Mutations in a minibinder against ribosomal RNA small subunit methyltransferase E

The target is bacterial ribosomal RNA small subunit methyltransferase E.

Target sequence: MPRFYIRPEFWDPKNLILCESESHHCLNVLRLKEGDEVSAFNGQGQEVQTEIEIAKKGQVQLKESHPIQSSKSKMQIALGQAIPKGKNMDLIIEKSTELGVSKIYPIISDRSIVRISSNELLKKQEKWQRVAIEACKQSGQNWLPEVKIPKKPEELFQFHQLEYDLLLIASLQKESKHFKEILSEYLGAHDQIEPSSVLMLIGPEGDFTPSEINLSMNFGFAPMTLGPIVLRSETAALFSLSILSYELS

Starting binder sequence: MTRAENIDELSMTGEFLRWNEAIEGEDKEQNVEEQRESLERAAGYARELGMPELEELEGLRDRVEYGNPDAEAALLEAIALIEAMVARLRAEEQ

A model of the two together, with the target as the first chain:
Amino acid sequence: MPRFYIRPEFWDPKNLILCESESHHCLNVLRLKEGDEVSAFNGQGQEVQTEIEIAKKGQVQLKESHPIQSSKSKMQIALGQAIPKGKNMDLIIEKSTELGVSKIYPIISDRSIVRISSNELLKKQEKWQRVAIEACKQSGQNWLPEVKIPKKPEELFQFHQLEYDLLLIASLQKESKHFKEILSEYLGAHDQIEPSSVLMLIGPEGDFTPSEINLSMNFGFAPMTLGPIVLRSETAALFSLSILSYELS
Amino acid sequence: MTRAENIDELSMTGEFLRWNEAIEGEDKEQNVEEQRESLERAAGYARELGMPELEELEGLRDRVEYGNPDAEAALLEAIALIEAMVARLRAEEQ
């Protein structure tokens, strides 16, 4: 059954209309017609299973149906991902969406870049947000992670530390701790109450610099080891998300 | 937009093109479309600046198209051309 995305601000179970791009995909790519069974989801846990009512170009309308609500995880895990060279950012977004990540913060770790225009950053954000939407369509995930506008490491360290109970940064430094030790220290400092939100930062190939890691610690990030083997960036991201999801659920 | 602002925009577009080439996604057709859009903007700034390299840049942009085996080489040449233009413009400001 094909799945279509309807943005939450346009989500109306009594009047389900696909936007132009989804209508084009429905009619021209998938070649669906009135009466064909489809589903729609809003990325905020709601889904309807229904059929095409009106196959209007640019504005496909779906038959009214009762929404199903998927449960939201009590544990919110966010990923800060240094944008890798090559083509692995799409893979990271796709697989972290499958793992239930709540937000993705793309990190511009290439120090040779002085400035990128706001328009170009917005275009990259929109592209990667579409990768997450497609991942939700393919996996059946009803909770769409928010992909944020790319930022430099320093900007990310400063502006999001207050949004999360636990702040982690992957590090190869000798002072880095295993996650179980970090969690034990957190619980000891918080009356044995587990964190309800975690931000995990994954560095580029070659890791964040010692200067960047030290700066992050000034903002409350705890350096975390991912083991004795140096992992590729995409492997580190998925490994970290799996550990956090398993240990904190 | 002032001359200084156009120089800065051309410079930023060149930096973006180099960064974006290094992080290209899996969809090659989409990559080429993004590259052409950025080169169109760079050509616009070069036009506003009256750059003699404008026709060369536009020619390189036109070679950056999906299915052209020379598209990657054309892109790298265009980036180098933009960087050279910016370097010359910055030197003239001194």

Structures and binding changes alike are computed predictions, not laboratory measurements.

The first mutant, Q30E with N31D, is computed to bind more tightly than the starting design. In binder helix 2, Q30 rests against target K127, which N31 only grazes. After mutation, E30 forms a salt bridge with target R130 and D31 with target K127. Binder E24 also gains salt bridges to target K124 and K127, while binder E26 leaves target K87. Added negative charge probably suits this basic target helix, although neither mutation is tested alone. This mutant becomes the baseline.

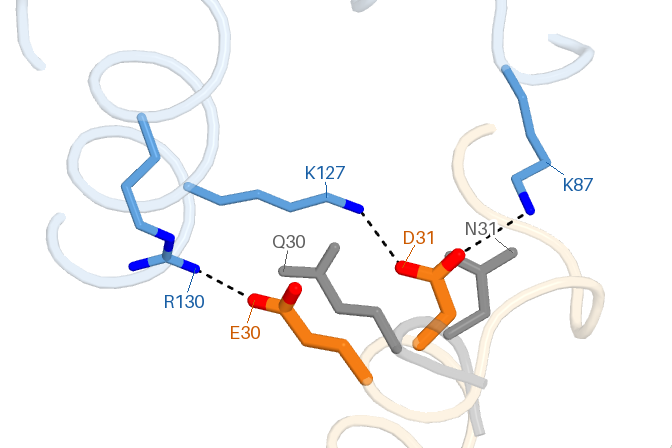
Q30E and N31D near target K87, K127 and R130, with old side chains gray, new ones orange and target residues blue. Dashes in these pictures mark polar contacts in a single prediction; the discussion ignores those that don't recur across predictions.

Should the binder carry E24Q and E34Q, its predicted affinity holds about steady. Loop residue 24 trades its salt bridges for a hydrogen bond to target K124. Residue 34, in helix 2, loses its salt bridge to that lysine but also escapes the like charge of target E120, so loss and relief may offset each other. The baseline is unchanged.

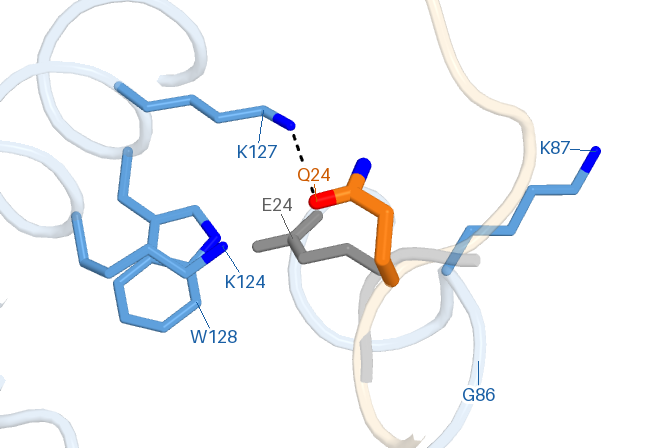
E24Q near target K87, K124, K127 and W128.

The combination of D8E, I23T, E24F and D31N amounts to a predicted downgrade in binding. In helix 1, E8 gains a salt bridge to target R115, but T23 loses the isoleucine's packing against target I83 and W128. F24 lies against target K124 and W128 in place of the glutamate's salt bridges, and N31 makes only a hydrogen bond to target K127. The lost nonpolar contact and charge pairing plausibly outweigh the gains, and the mutant is dropped.

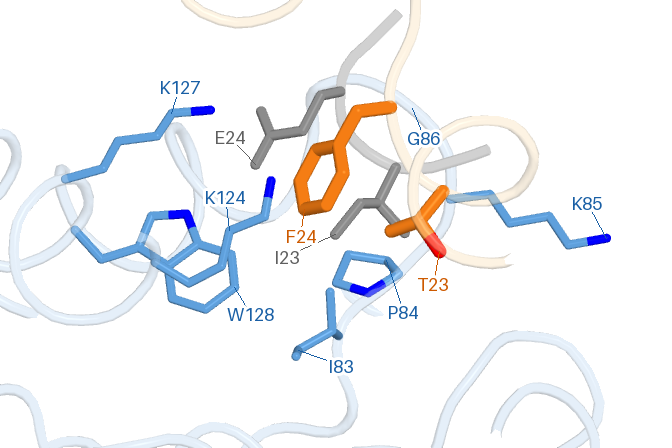
I23T and E24F near target I83, G86, K124, K127 and W128.

For I23K with R41S, computed binding is far weaker than the baseline's, and the binder cannot be placed reliably. I23K puts a charge where the baseline meets the nonpolar target residues I83 and W128. R41S removes the helix 2 arginine that pairs with target E120. Either could be responsible.

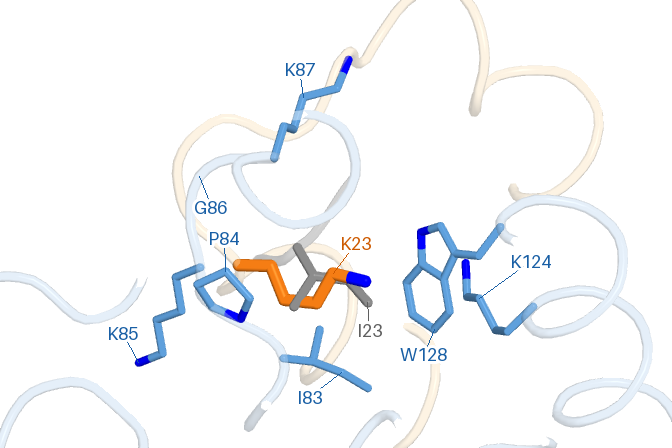
I23K overlaid on the baseline pose, near target I83, K87 and W128.

If the binder carries E15D and E24D, its affinity is expected to fall sharply, with no dependable bound arrangement. Both mutations keep the charge but shorten the side chain. In the baseline, E15 of helix 1 contacts target V114 and hydrogen bonds to its backbone, while E24 reaches target K124 and K127. Length may therefore matter at one or both positions, consistent with the earlier tolerance of glutamine at 24.

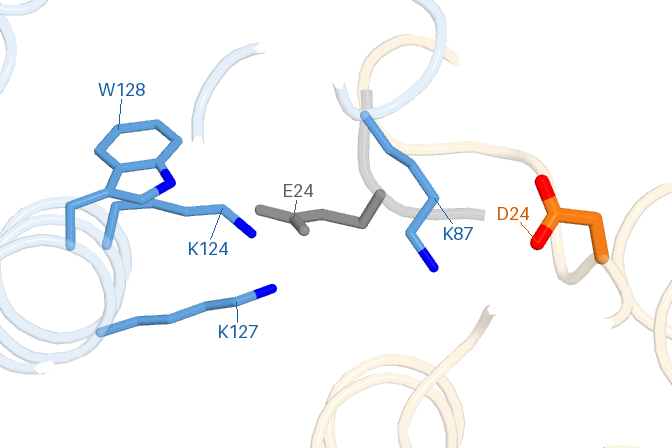
E24D overlaid on the baseline pose, near target K124, K127 and W128.

N20W with S38K represents a large downgrade in modelled binding. N20, in helix 1, normally hydrogen bonds to target K124, and S38, in helix 2, sits at the edge of target E120. Tryptophan may crowd this polar site, and lysine adds positive charge near a largely basic helix. The mutant's placement is too uncertain to confirm either explanation.

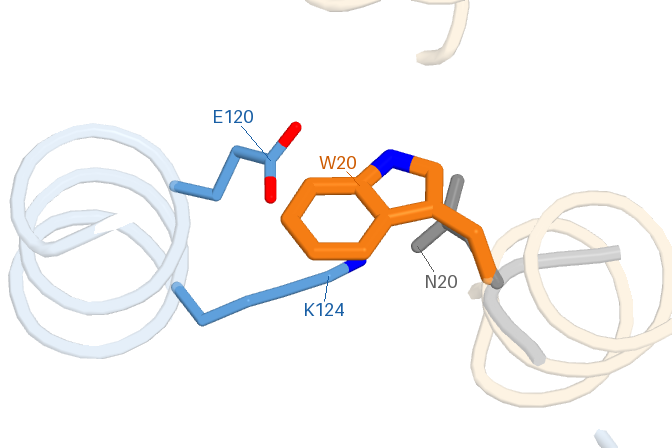
N20W near target E120 and K124.

Much weaker binding is computed for M12D, W19L, N20Q and D31E together, and the new contacts cannot be assigned. In baseline helix 1, W19 nestles among target I83, I113, I116 and K124, a surface that the smaller leucine would probably cover poorly. However, the other mutations alter residues that touch target R115, K124 and K127, so the loss cannot be attributed to W19L alone.

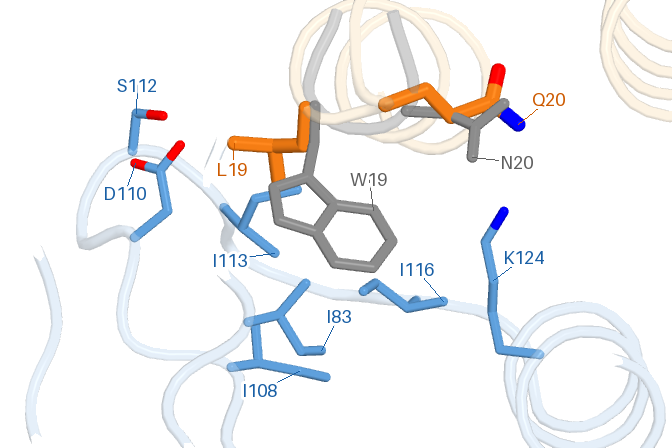
W19L and N20Q overlaid on the baseline pose, near target I83, I113, I116 and K124.

Should the binder carry K28H and E30D, its predicted affinity drops steeply, and no trustworthy complex emerges. Baseline loop residue K28 forms a salt bridge with target D90, as E30 does with target R130. Histidine is shorter than lysine and mostly neutral, and aspartate has less reach than glutamate, so both pairings may be at risk.

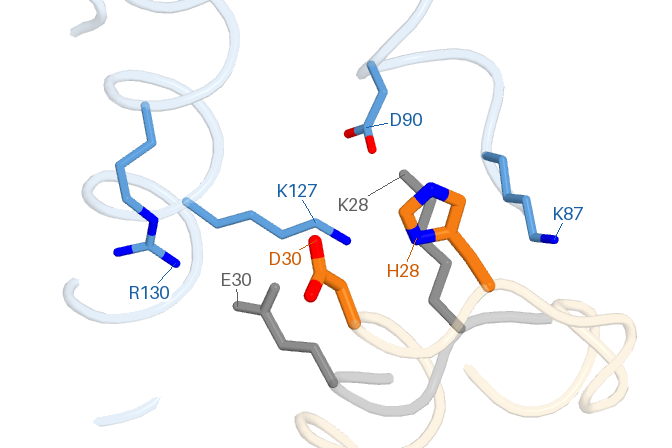
K28H and E30D near target K87, D90, K127 and R130.

M12K with M85A counts as a predicted upgrade to binding. In helix 1, K12 lies along target R115 as methionine did, presumably through its long aliphatic stem. Nearby, binder E15 gains a salt bridge to target R115 and gives up its packing against target V114. Position 85, in helix 4, has no persistent target contact before or after. The new salt bridge may help, but the mutations' effects are not separated. Both enter the baseline.

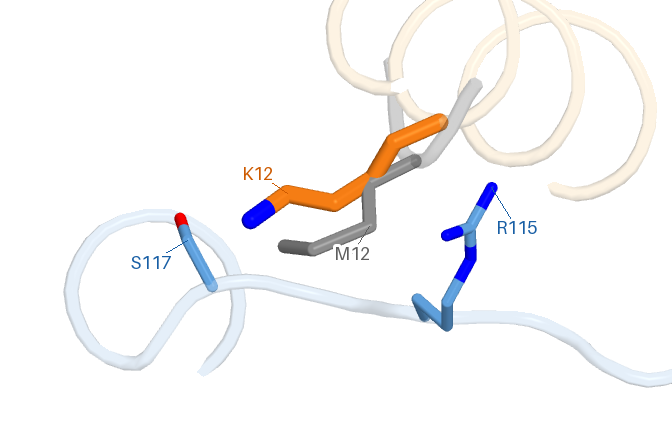
M12K near target R115 and S117.

The mutant combining F16R, I23L, K28L and R41F is computed to bind far more weakly than this new baseline, with no well-defined position on the target. F16R puts a charge in place of a helix 1 ring that contacts target I116 and E120, and I23L reshapes the side chain facing target I83 and W128. K28L and R41F remove the charges that pair with target D90 and E120. Any of these could contribute.

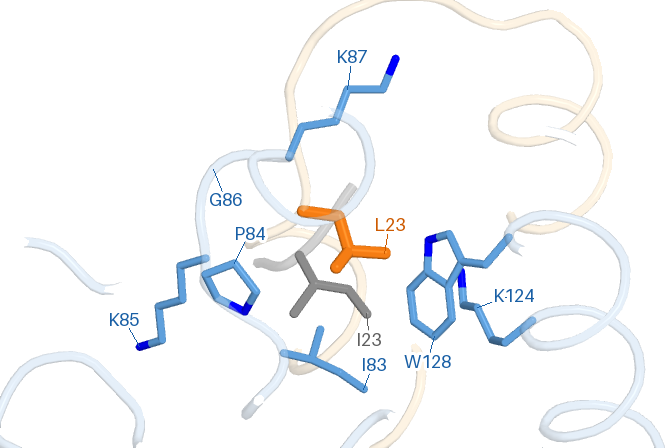
I23L overlaid on the baseline pose, near target I83, K87 and W128.

If the binder carries S11A and A22E, both in helix 1, its affinity is expected to fall. Residue 11 only brushes target R115 in either form. E22 keeps the alanine's contact with target K85 and its backbone hydrogen bond to target G86. It adds a salt bridge to that lysine but also approaches target D110, whose like charge may outweigh the benefit. An effect of S11A is not excluded, and the baseline stands.

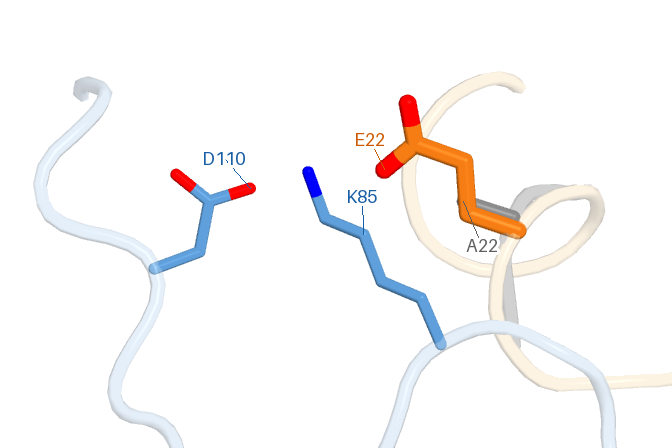
A22E near target K85 and D110.

K12F with E34K is a severe downgrade in predicted binding, leaving the bound arrangement unresolved. Phenylalanine replaces a flexible chain beside target R115, and K34 puts positive charge where glutamate paired with target K124. Because the mutant containing neutral Q34 is tolerated, repulsion is a likelier explanation than the missing salt bridge, although the ring at position 12 may also fit badly.

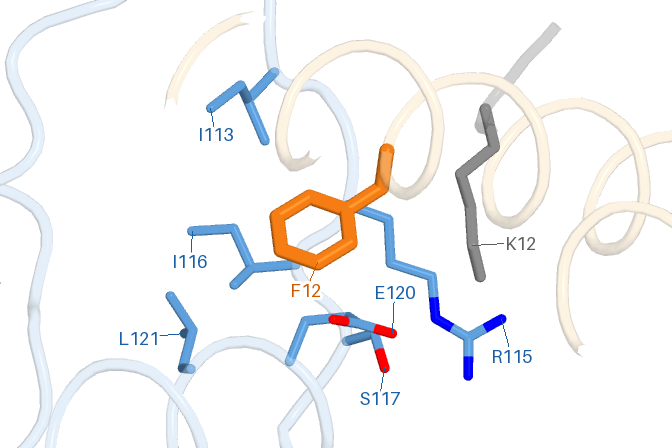
K12F near target I113, R115, I116 and S117.

For F16A, E30T, D31N and E34D together, computed binding is much weaker. A16 still touches target E120 but no longer reaches target I116. T30 and N31 disengage from target K127 and R130, and D34 pairs with target K123 instead of K124. The salt bridges from binder K28 and R41 also disappear. The result probably reflects both reduced nonpolar contact and poorer charge pairing.

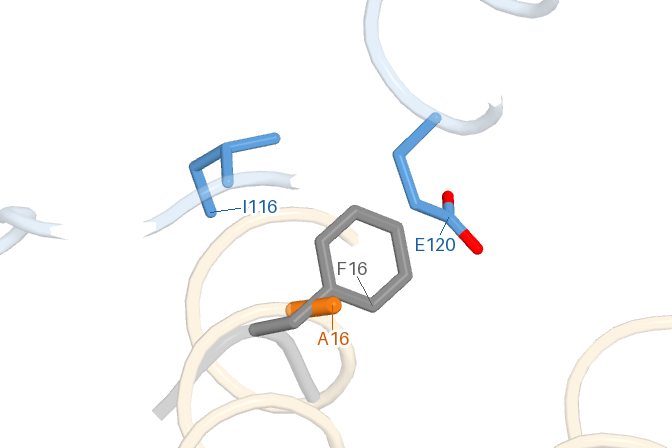
F16A near target I116 and E120.

Should the binder carry A22E, E26M, Q35H and R61K, its predicted affinity rises. E22 again forms a salt bridge with target K85, this time without closely approaching target D110. Positions 26 (loop), 35 (helix 2) and 61 (helix 3) make no lasting target contact before or after. Binder E15 regains its packing against target V114, while binder E24 comes near the like charge of target D90. Since A22E also appears in a mutant that fares worse, its value may depend on context, and the contacts do not fully explain the gain. All four mutations are kept.

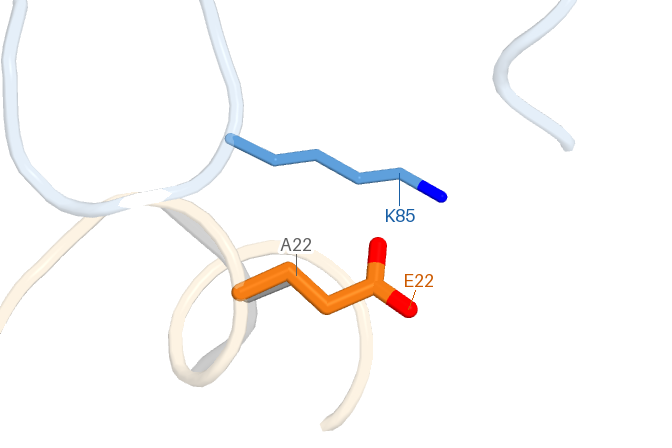
A22E beside target K85.

This last mutant is the best design overall, with a confidently modelled interface and predicted binding far better than the start. It carries M12K, A22E, E26M, Q30E, N31D, Q35H, R61K and M85A.

Final binder sequence: MTRAENIDELSKTGEFLRWNEEIEGMDKEEDVEEHRESLERAAGYARELGMPELEELEGLKDRVEYGNPDAEAALLEAIALIEAAVARLRAEEQ

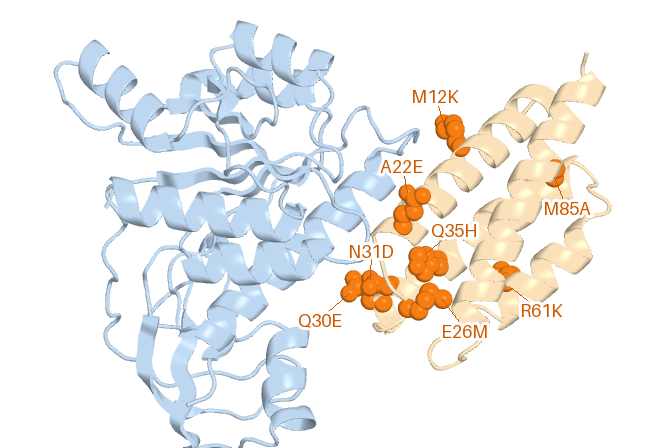
The final complex, with the target pale blue, the binder pale orange and side chains that differ from the start as orange spheres.

The predictions favor a nonpolar center on binder helix 1: F16 against target I116, W19 against target I83, V114 and I116, and I23 against target I83 and W128. Beside it, they favor a flexible K12 and a full-length E15 at target R115, and a small polar N20 at target K124. Around this center, the preferred charges complement the target. Binder E30, D31 and E37 meet target R130, K127 and K123, respectively, while binder K28 and R41 meet target D90 and E120. Binder E24 and E34 pair with target K124 but together tolerate glutamine, and E22 appears acceptable when it reaches target K85 while staying clear of target D110.

Because every mutant combines mutations, these preferences are inferences. Within that limit, the predictions disfavor shrinking or charging the nonpolar center, adding bulk at binder position 20, shortening interface glutamates to aspartate, reversing the charge at 34, and removing the basic side chains at 28 and 41.